Q: The target is a C_GCAxxG_C_C family protein from Geobacteraceae.

Target sequence: MSRIQAEQLALAHSESGLHCAESVASAITKLFCPDQAGIVCRMATGFGGGLAGSRQEACGALTGGVLAIGLLCGRTTPEQDRETAYRISTAYRERFMARFGASICQTLRDGFTTDDTRTACRSLTAEAAGMLYDLLQEHGYAVNRF

Starting binder sequence: NEEEEAEEALEEYLEYYKENADEFREQGLSDVDIRLEFLEELEELEELFESEEEFDEFVKEAMALLAEVLQ

Predicted starting complex, target first:
């Protein structure tokens, strides 16, 4: 598996009718922890469209990716390690900001150079999944598919 | 040559998925699941390409073709 395949998988999810948060979360989870893809997708639904379609909060591609990070390296007790999830989430946000220049849904949409904003959002969503794929590989996570 | 070999494999994969898409759906596979299986098939072709960029462009074109076949 490579970065382009993660991007194409996220694109496939969004083309099926899922939005950005669901698409990134599902694509990453299908690759790294497939047993949990369904439940992560459900958890991601409300983050779509800059939180519930408001466009006023963080892009769903970013928040959906953070959900997937939490699935892979999050904690359930305060004694367990928090720093790995923070480190990967910080790196993901930094790459996202470097590439797209903003994190707020409406701000990103205002920056699109095309009137076809749905296609632009899907392309952004695919690229974000690719970024997160690379980060997870760099941090030692392996694709879990047969 | 290797580029011709990759194009021939792609044509064979696309025909297979076109003929079997309905059977996959009856087995419970979503369109996304079918696309993931197809992506795994394409991975086996990576060695036929001289660079990652050439393979990546091939994958993008192949996935667009699959999308049309599945309609």
């Amino acid at each position: 598996m490579s970065r382009i395949q993660a991007e194409q998988l996220a694109l496939a999810h969004s083309e099926s009718g899922l939005h950005c948060a669901e698409s990134v979360a599902s694509a990453i989870t299908k690759l790294f922890c497939p047993d949990q893809a369904g439940i992560v997708c459900r958890m991601a639904t409300g983050f779509g469209g800059g939180l519930a379609g408001s466009r006023q909060e963080a892009c769903g591609a970013l928040t959906g990716g953070v959900l997937a990070i939490g699935l892979l390296c999050g904690r359930t007790t305060p004694e367990q390690d928090r720093e790995t999830a923070y480190r990967i989430s910080t790196a993901y946000r930094e790459r996202f900001m470097a590439r797209f220049g903003a994190s707020i849904c409406q701000t990103l949409r205002d920056g699109f150079t095309t009137d076809d904003t749905r296609t632009a959002c899907r392309s952004l969503t695919a690229e974000a999944a690719g970024m997160l794929y690379d980060l997870l590989q760099e941090h030692g996570y392996a694709v879990n598919r047969f | 040559n290797e580029e011709e070999e990759a194009e021939e494999a792609l044509e064979e994969y696309l025909e297979y998925y076109k003929e079997n898409a309905d059977e996959f759906r009856e087995q419970g596979l979503s369109d996304v699941d079918i696309r993931l299986e197809f992506l795994e098939e394409l991975e086996e072709l990576e060695e036929l390409f001289e660079s990652e960029e050439e393979f990546d462009e091939f994958v993008k074109e192949a996935m667009a073709l699959l999308a049309e076949v599945l309609q």

A: All structures and binding effects here are predicted rather than measured, and may be mistaken.

Q: What happens with Leu39 to Ala, in the binder's second helix?

A: Leu39 rests against the target's Gln5 and Gln8. With alanine, the modelled interface deteriorates sharply. No reliable binding pose emerges, probably because a methyl group cannot fill the space that leucine occupies.

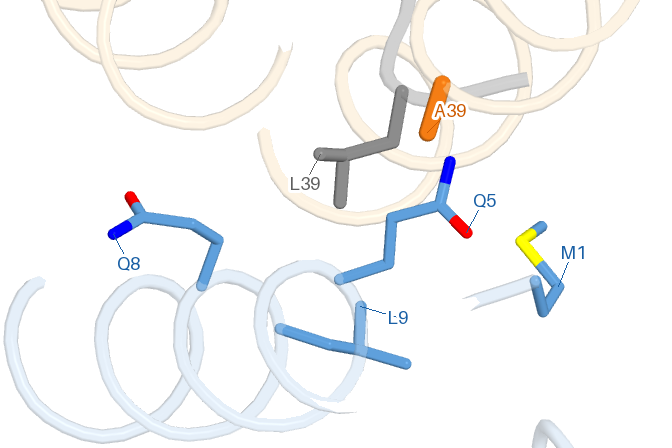
Binder Leu39 to Ala, with the old side chain gray, the new one orange, and target Met1, Gln5, Gln8 and Leu9 blue. Only one of the repeated predictions is pictured each time, with dashes for its possible hydrogen bonds; the discussion ignores those that don't recur across predictions.

Q: And Asp33 to Gln, on the same helix?

A: Asp33 forms a salt bridge with target Lys30. The modelled interface deteriorates greatly, and the mutant cannot be placed with confidence. Glutamine can hydrogen-bond but is neutral, so the negative charge seems important.

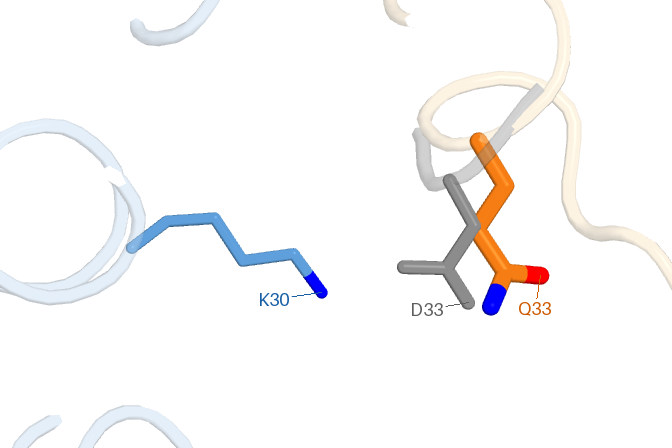
Binder Asp33 to Gln, with target Lys30.

Q: What about Val59 to Glu together with Lys60 to Arg?

A: Both original residues lie in the third helix and touch target Ile4. This pair makes the modelled interface deteriorate severely, leaving the pose uncertain. A carboxylate beside a hydrophobic isoleucine could be costly, though this mutant does not separate the two substitutions.

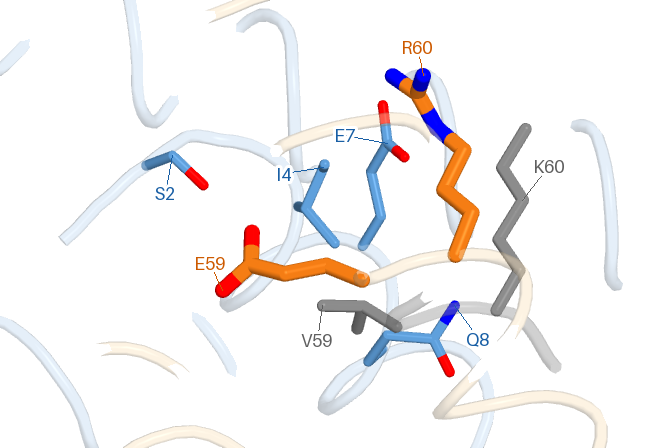
Binder Val59 to Glu and Lys60 to Arg, with target Ser2, Ile4, Glu7 and Gln8.

Q: How does Leu39 to Phe fare?

A: It replaces the leucine lying against target Gln5 and Gln8, and the modelled interface deteriorates sharply, with no dependable pose. Since both a smaller and a larger side chain do poorly, the site probably suits leucine's particular size and shape.

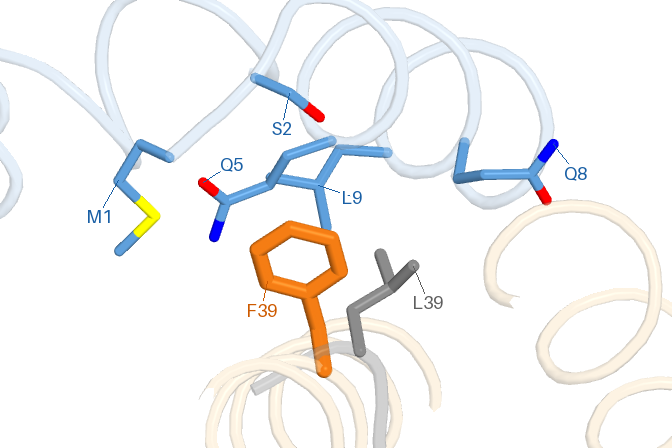
Binder Leu39 to Phe, with target Gln5, Gln8 and Leu9.

Q: What does Glu43 to Asp do?

A: Glu43, in the second helix, hydrogen-bonds to the backbone of target Met1. The modelled interface improves, and this mutant becomes the running best. Asp43 keeps that bond and adds one to target Gln5, while binder Glu40 now leans on target Arg145. The shorter side chain may hold the same charge where it can reach both partners.

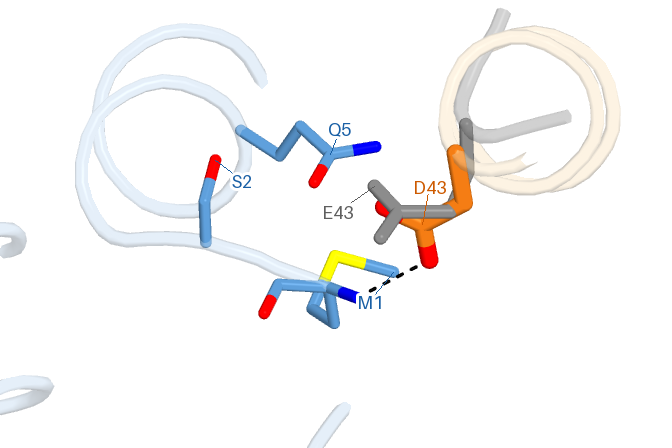
Binder Glu43 to Asp, with target Met1, Ser2 and Gln5.

Q: With Asp43 in place, what about Leu36 to Asp plus Val59 to Leu?

A: Leu36, in the second helix, contacts target Leu9 and Arg145, and Val59 meets target Ile4. The modelled interface deteriorates greatly, and no trustworthy pose remains. Aspartate may spoil a hydrophobic contact, or the larger leucine may crowd its neighbours.

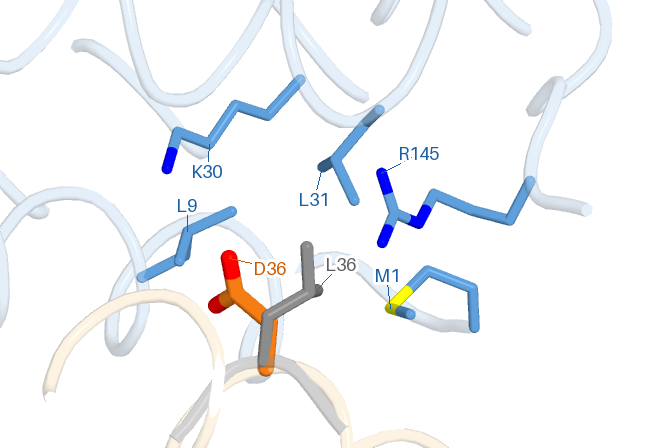
Binder Leu36 to Asp, overlaid on the earlier design's pose, with target Leu9, Lys30, Leu31 and Arg145.

Q: And Asp56 to Val?

A: Asp56 lies against target Ile4 from the third helix. Here the modelled interface deteriorates, so aspartate stays. Valine still touches Ile4, and the contacts do not explain the loss.

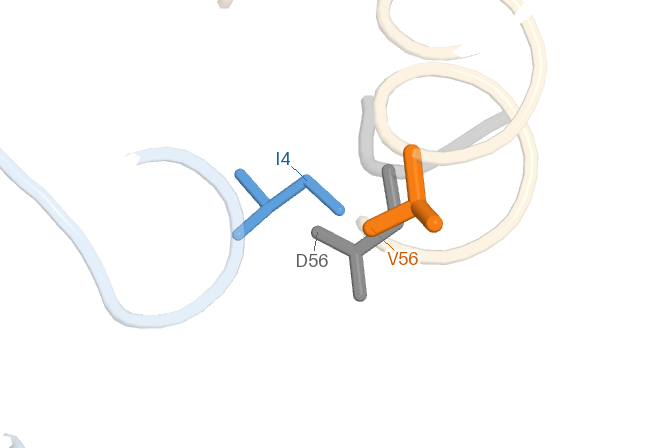
Binder Asp56 to Val, with target Ile4.

Q: What comes of Lys60 to Leu?

A: Lys60 also borders target Ile4. With leucine, the modelled interface deteriorates severely, and the binder's placement becomes unreliable. The position may need a long chain that can lie along the isoleucine while keeping a charged tip in water.

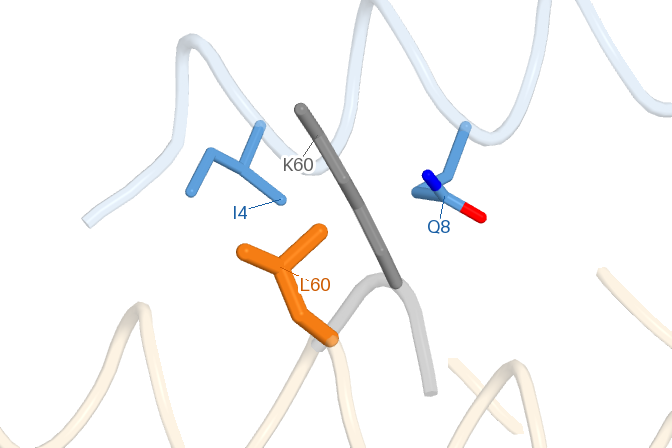
Binder Lys60 to Leu, with target Ile4 and Gln8.

Q: How about Val32 to Gln?

A: Val32, in the second helix, nestles against target His13 and Lys30. The modelled interface deteriorates sharply, with no convincing pose. A longer, polar side chain probably fits poorly where compact valine sits.

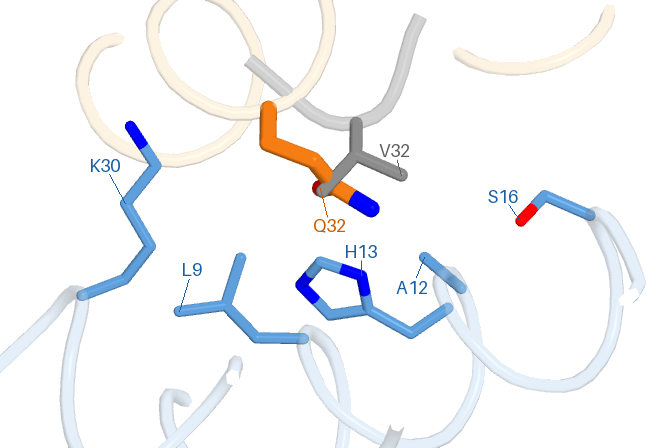
Binder Val32 to Gln, with target Ala12, His13, Ser16 and Lys30.

Q: What if Asp56 to Ala is combined with Lys60 to Ser?

A: Both original side chains flank target Ile4. When they are shortened, the modelled interface deteriorates greatly and the pose is unresolved. Together the substitutions may leave Ile4 too exposed, though their separate shares are unknown.

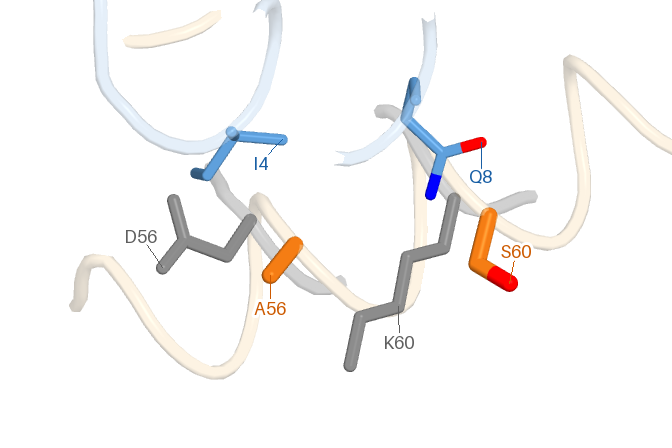
Binder Asp56 to Ala and Lys60 to Ser, with target Ile4 and Gln8.

Q: And Glu46 to Arg with Ala67 to Lys?

A: Neither Glu46 in the second helix nor Ala67 in the third touches the target consistently. The modelled interface improves, and both substitutions join the running best. Arg46 hydrogen-bonds to target Ser2 and Gln5, and Lys67 lies against target Glu15 in a salt bridge, although binder Glu40 loses its packing against target Arg145. The long, basic side chains appear to widen the interface, and either or both could be responsible.

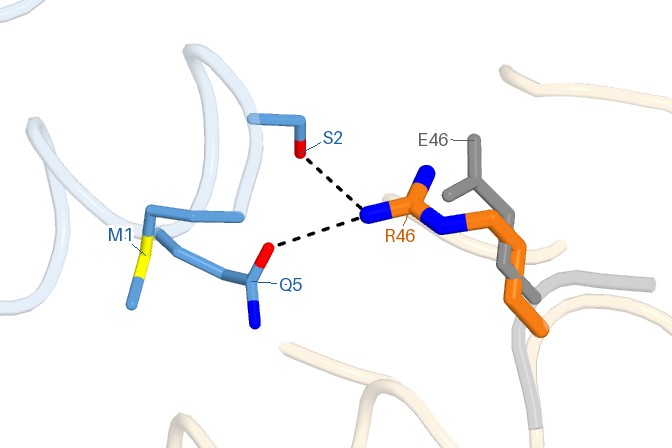
Binder Glu46 to Arg, with target Met1, Ser2 and Gln5.

Q: What is the effect of Glu44 to Asp?

A: Glu44, in the second helix, has no lasting contact with the target. The modelled interface is essentially unchanged, so the running best keeps glutamate. Binder Glu40 settles back against target Arg145, but Asp44 finds no partner, which likely explains why the substitution matters so little.

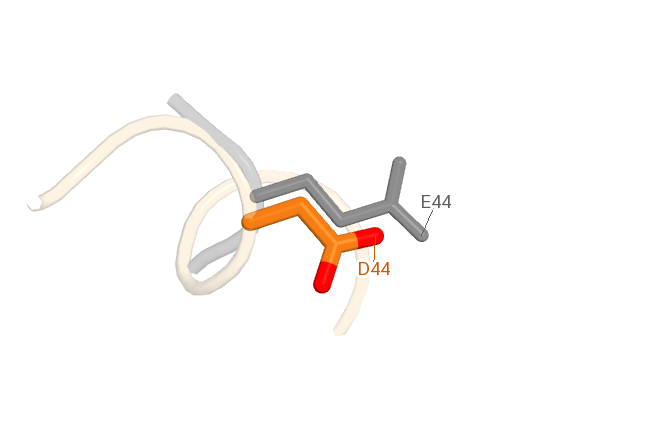
Binder Glu44 to Asp, with no target residue near enough to be drawn.

Q: What about Arg35 to Gln?

A: From the second helix, Arg35 touches target Ala12 and forms a salt bridge with target Glu15. With glutamine the modelled interface improves, giving a new running best. Gln35 keeps the Ala12 contact but gives up the bridge. Binder Lys67 stops packing against Glu15 while still pairing with its charge, and binder Glu40 regains its packing against target Arg145. With Lys67 present, a second positive charge near Glu15 may be unnecessary.

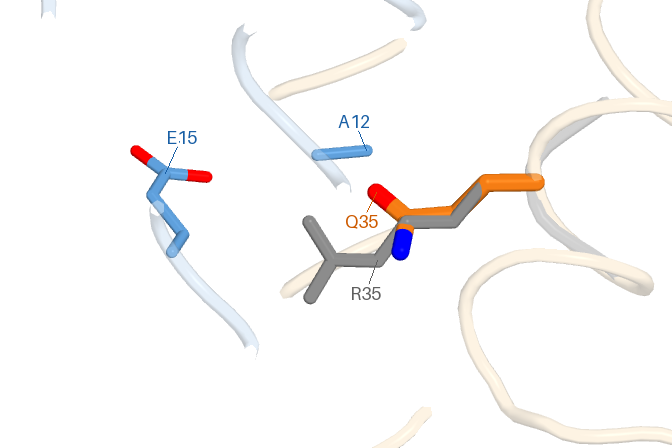
Binder Arg35 to Gln, with target Ala12 and Glu15.

Q: How do Phe49 to Val and Lys60 to Arg fare together?

A: Phe49 sits in a loop without a stable target contact, while Lys60 touches target Ile4. The modelled interface improves, and both substitutions are carried forward. Val49 still has no regular partner, Arg60 keeps the Ile4 contact, and binder Phe55 now reaches Ile4 too. The third helix may fit more closely, though neither substitution can be credited alone. Arginine being acceptable here points to Glu59 as the likelier problem in the earlier pair.

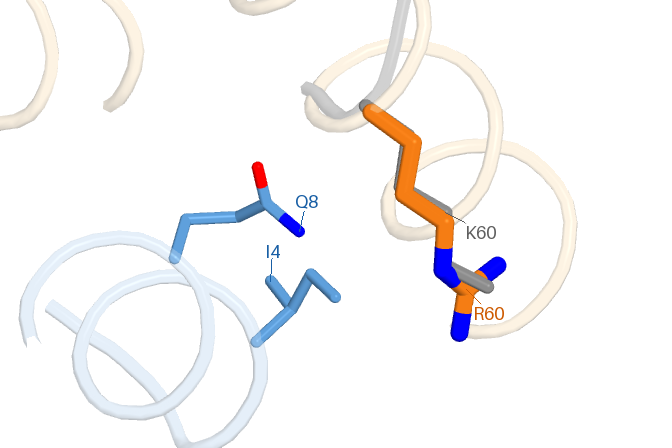
Binder Lys60 to Arg, with target Ile4 and Gln8.

Q: And Glu40 to Asp with Asp56 to Arg?

A: Glu40, in the second helix, lies along target Arg145 in a salt bridge, and Asp56 touches target Ile4. The modelled interface deteriorates sharply. Asp40 keeps the bridge but loses the packing, and binder Glu37 picks up a bridge to Arg145. Arg56 still touches Ile4 and pairs with target Glu7, but comes close to target Arg3. That repulsion, the lost packing or both may outweigh the added bridges.

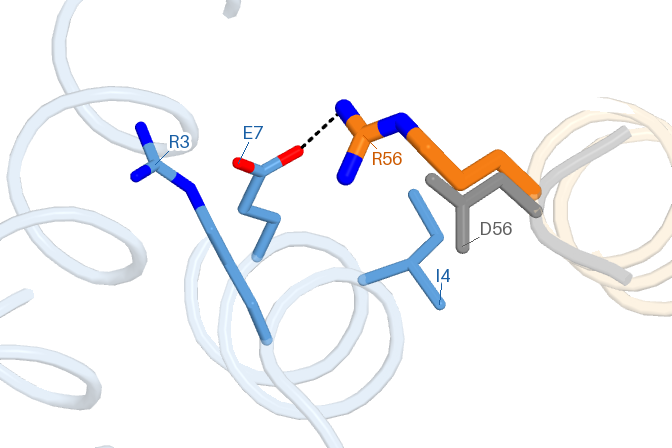
Binder Asp56 to Arg, with target Arg3, Ile4 and Glu7.

Q: What happens with Asp43 to Asn plus Met63 to Lys?

A: Asp43 hydrogen-bonds to the target's Met1 backbone and Gln5, and Met63 in the third helix rests on target Gln8. The modelled interface deteriorates severely, with no credible pose. Neutral asparagine may accept those bonds less well, or lysine may bring a charge into a spot suited to nonpolar methionine.

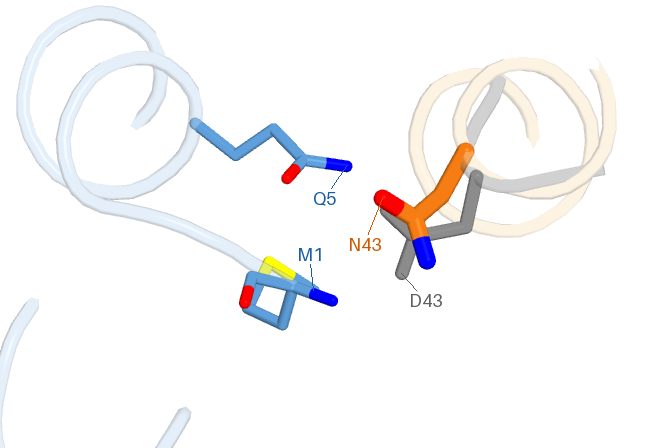
Binder Asp43 to Asn, overlaid on the earlier design's pose, with target Met1 and Gln5.

Q: Which design is best overall?

A: It is the one carrying Arg35 to Gln, Glu43 to Asp, Glu46 to Arg, Phe49 to Val, Lys60 to Arg and Ala67 to Lys. Its modelled interface improves greatly on the starting one and is predicted with confidence.

Final binder sequence: NEEEEAEEALEEYLEYYKENADEFREQGLSDVDIQLEFLEELDELRELVESEEEFDEFVREAMALLKEVLQ

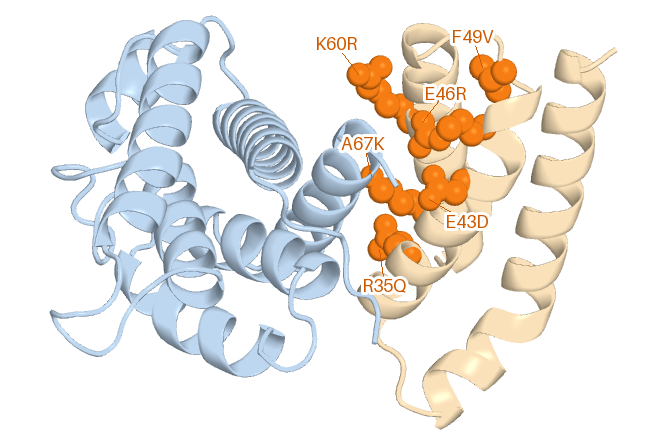
The whole final complex, with the target pale blue, the binder pale orange and side chains that differ from the start as orange spheres.

Q: What does this target want from a binder?

A: The predictions favor a well-fitted hydrophobic strip on the binder's second helix: compact Val32 against target His13, Leu36 against target Leu9, Lys30 and Arg145, and Leu39 against target Gln5, Gln8 and Leu9. On the third helix, Phe55, Asp56, Val59 and a long, basic residue at position 60 surround target Ile4, while Met63 covers target Gln8.

Around this core, they favor matched polar partners: acidic Asp33 for target Lys30, Glu40 for target Arg145, short Asp43 and long Arg46 for the target's Met1, Ser2 and Gln5, and Lys67 for target Glu15, with neutral Gln35 beside target Ala12.

They argue against shrinking or enlarging binder Leu39, neutralizing Asp33, putting a longer polar residue in place of Val32, or making position 56 or 60 hydrophobic merely because an isoleucine is nearby. Less certainly, since the evidence comes from paired substitutions, they disfavor charges at binder positions 36, 59 and 63, and a positive charge next to target Arg3.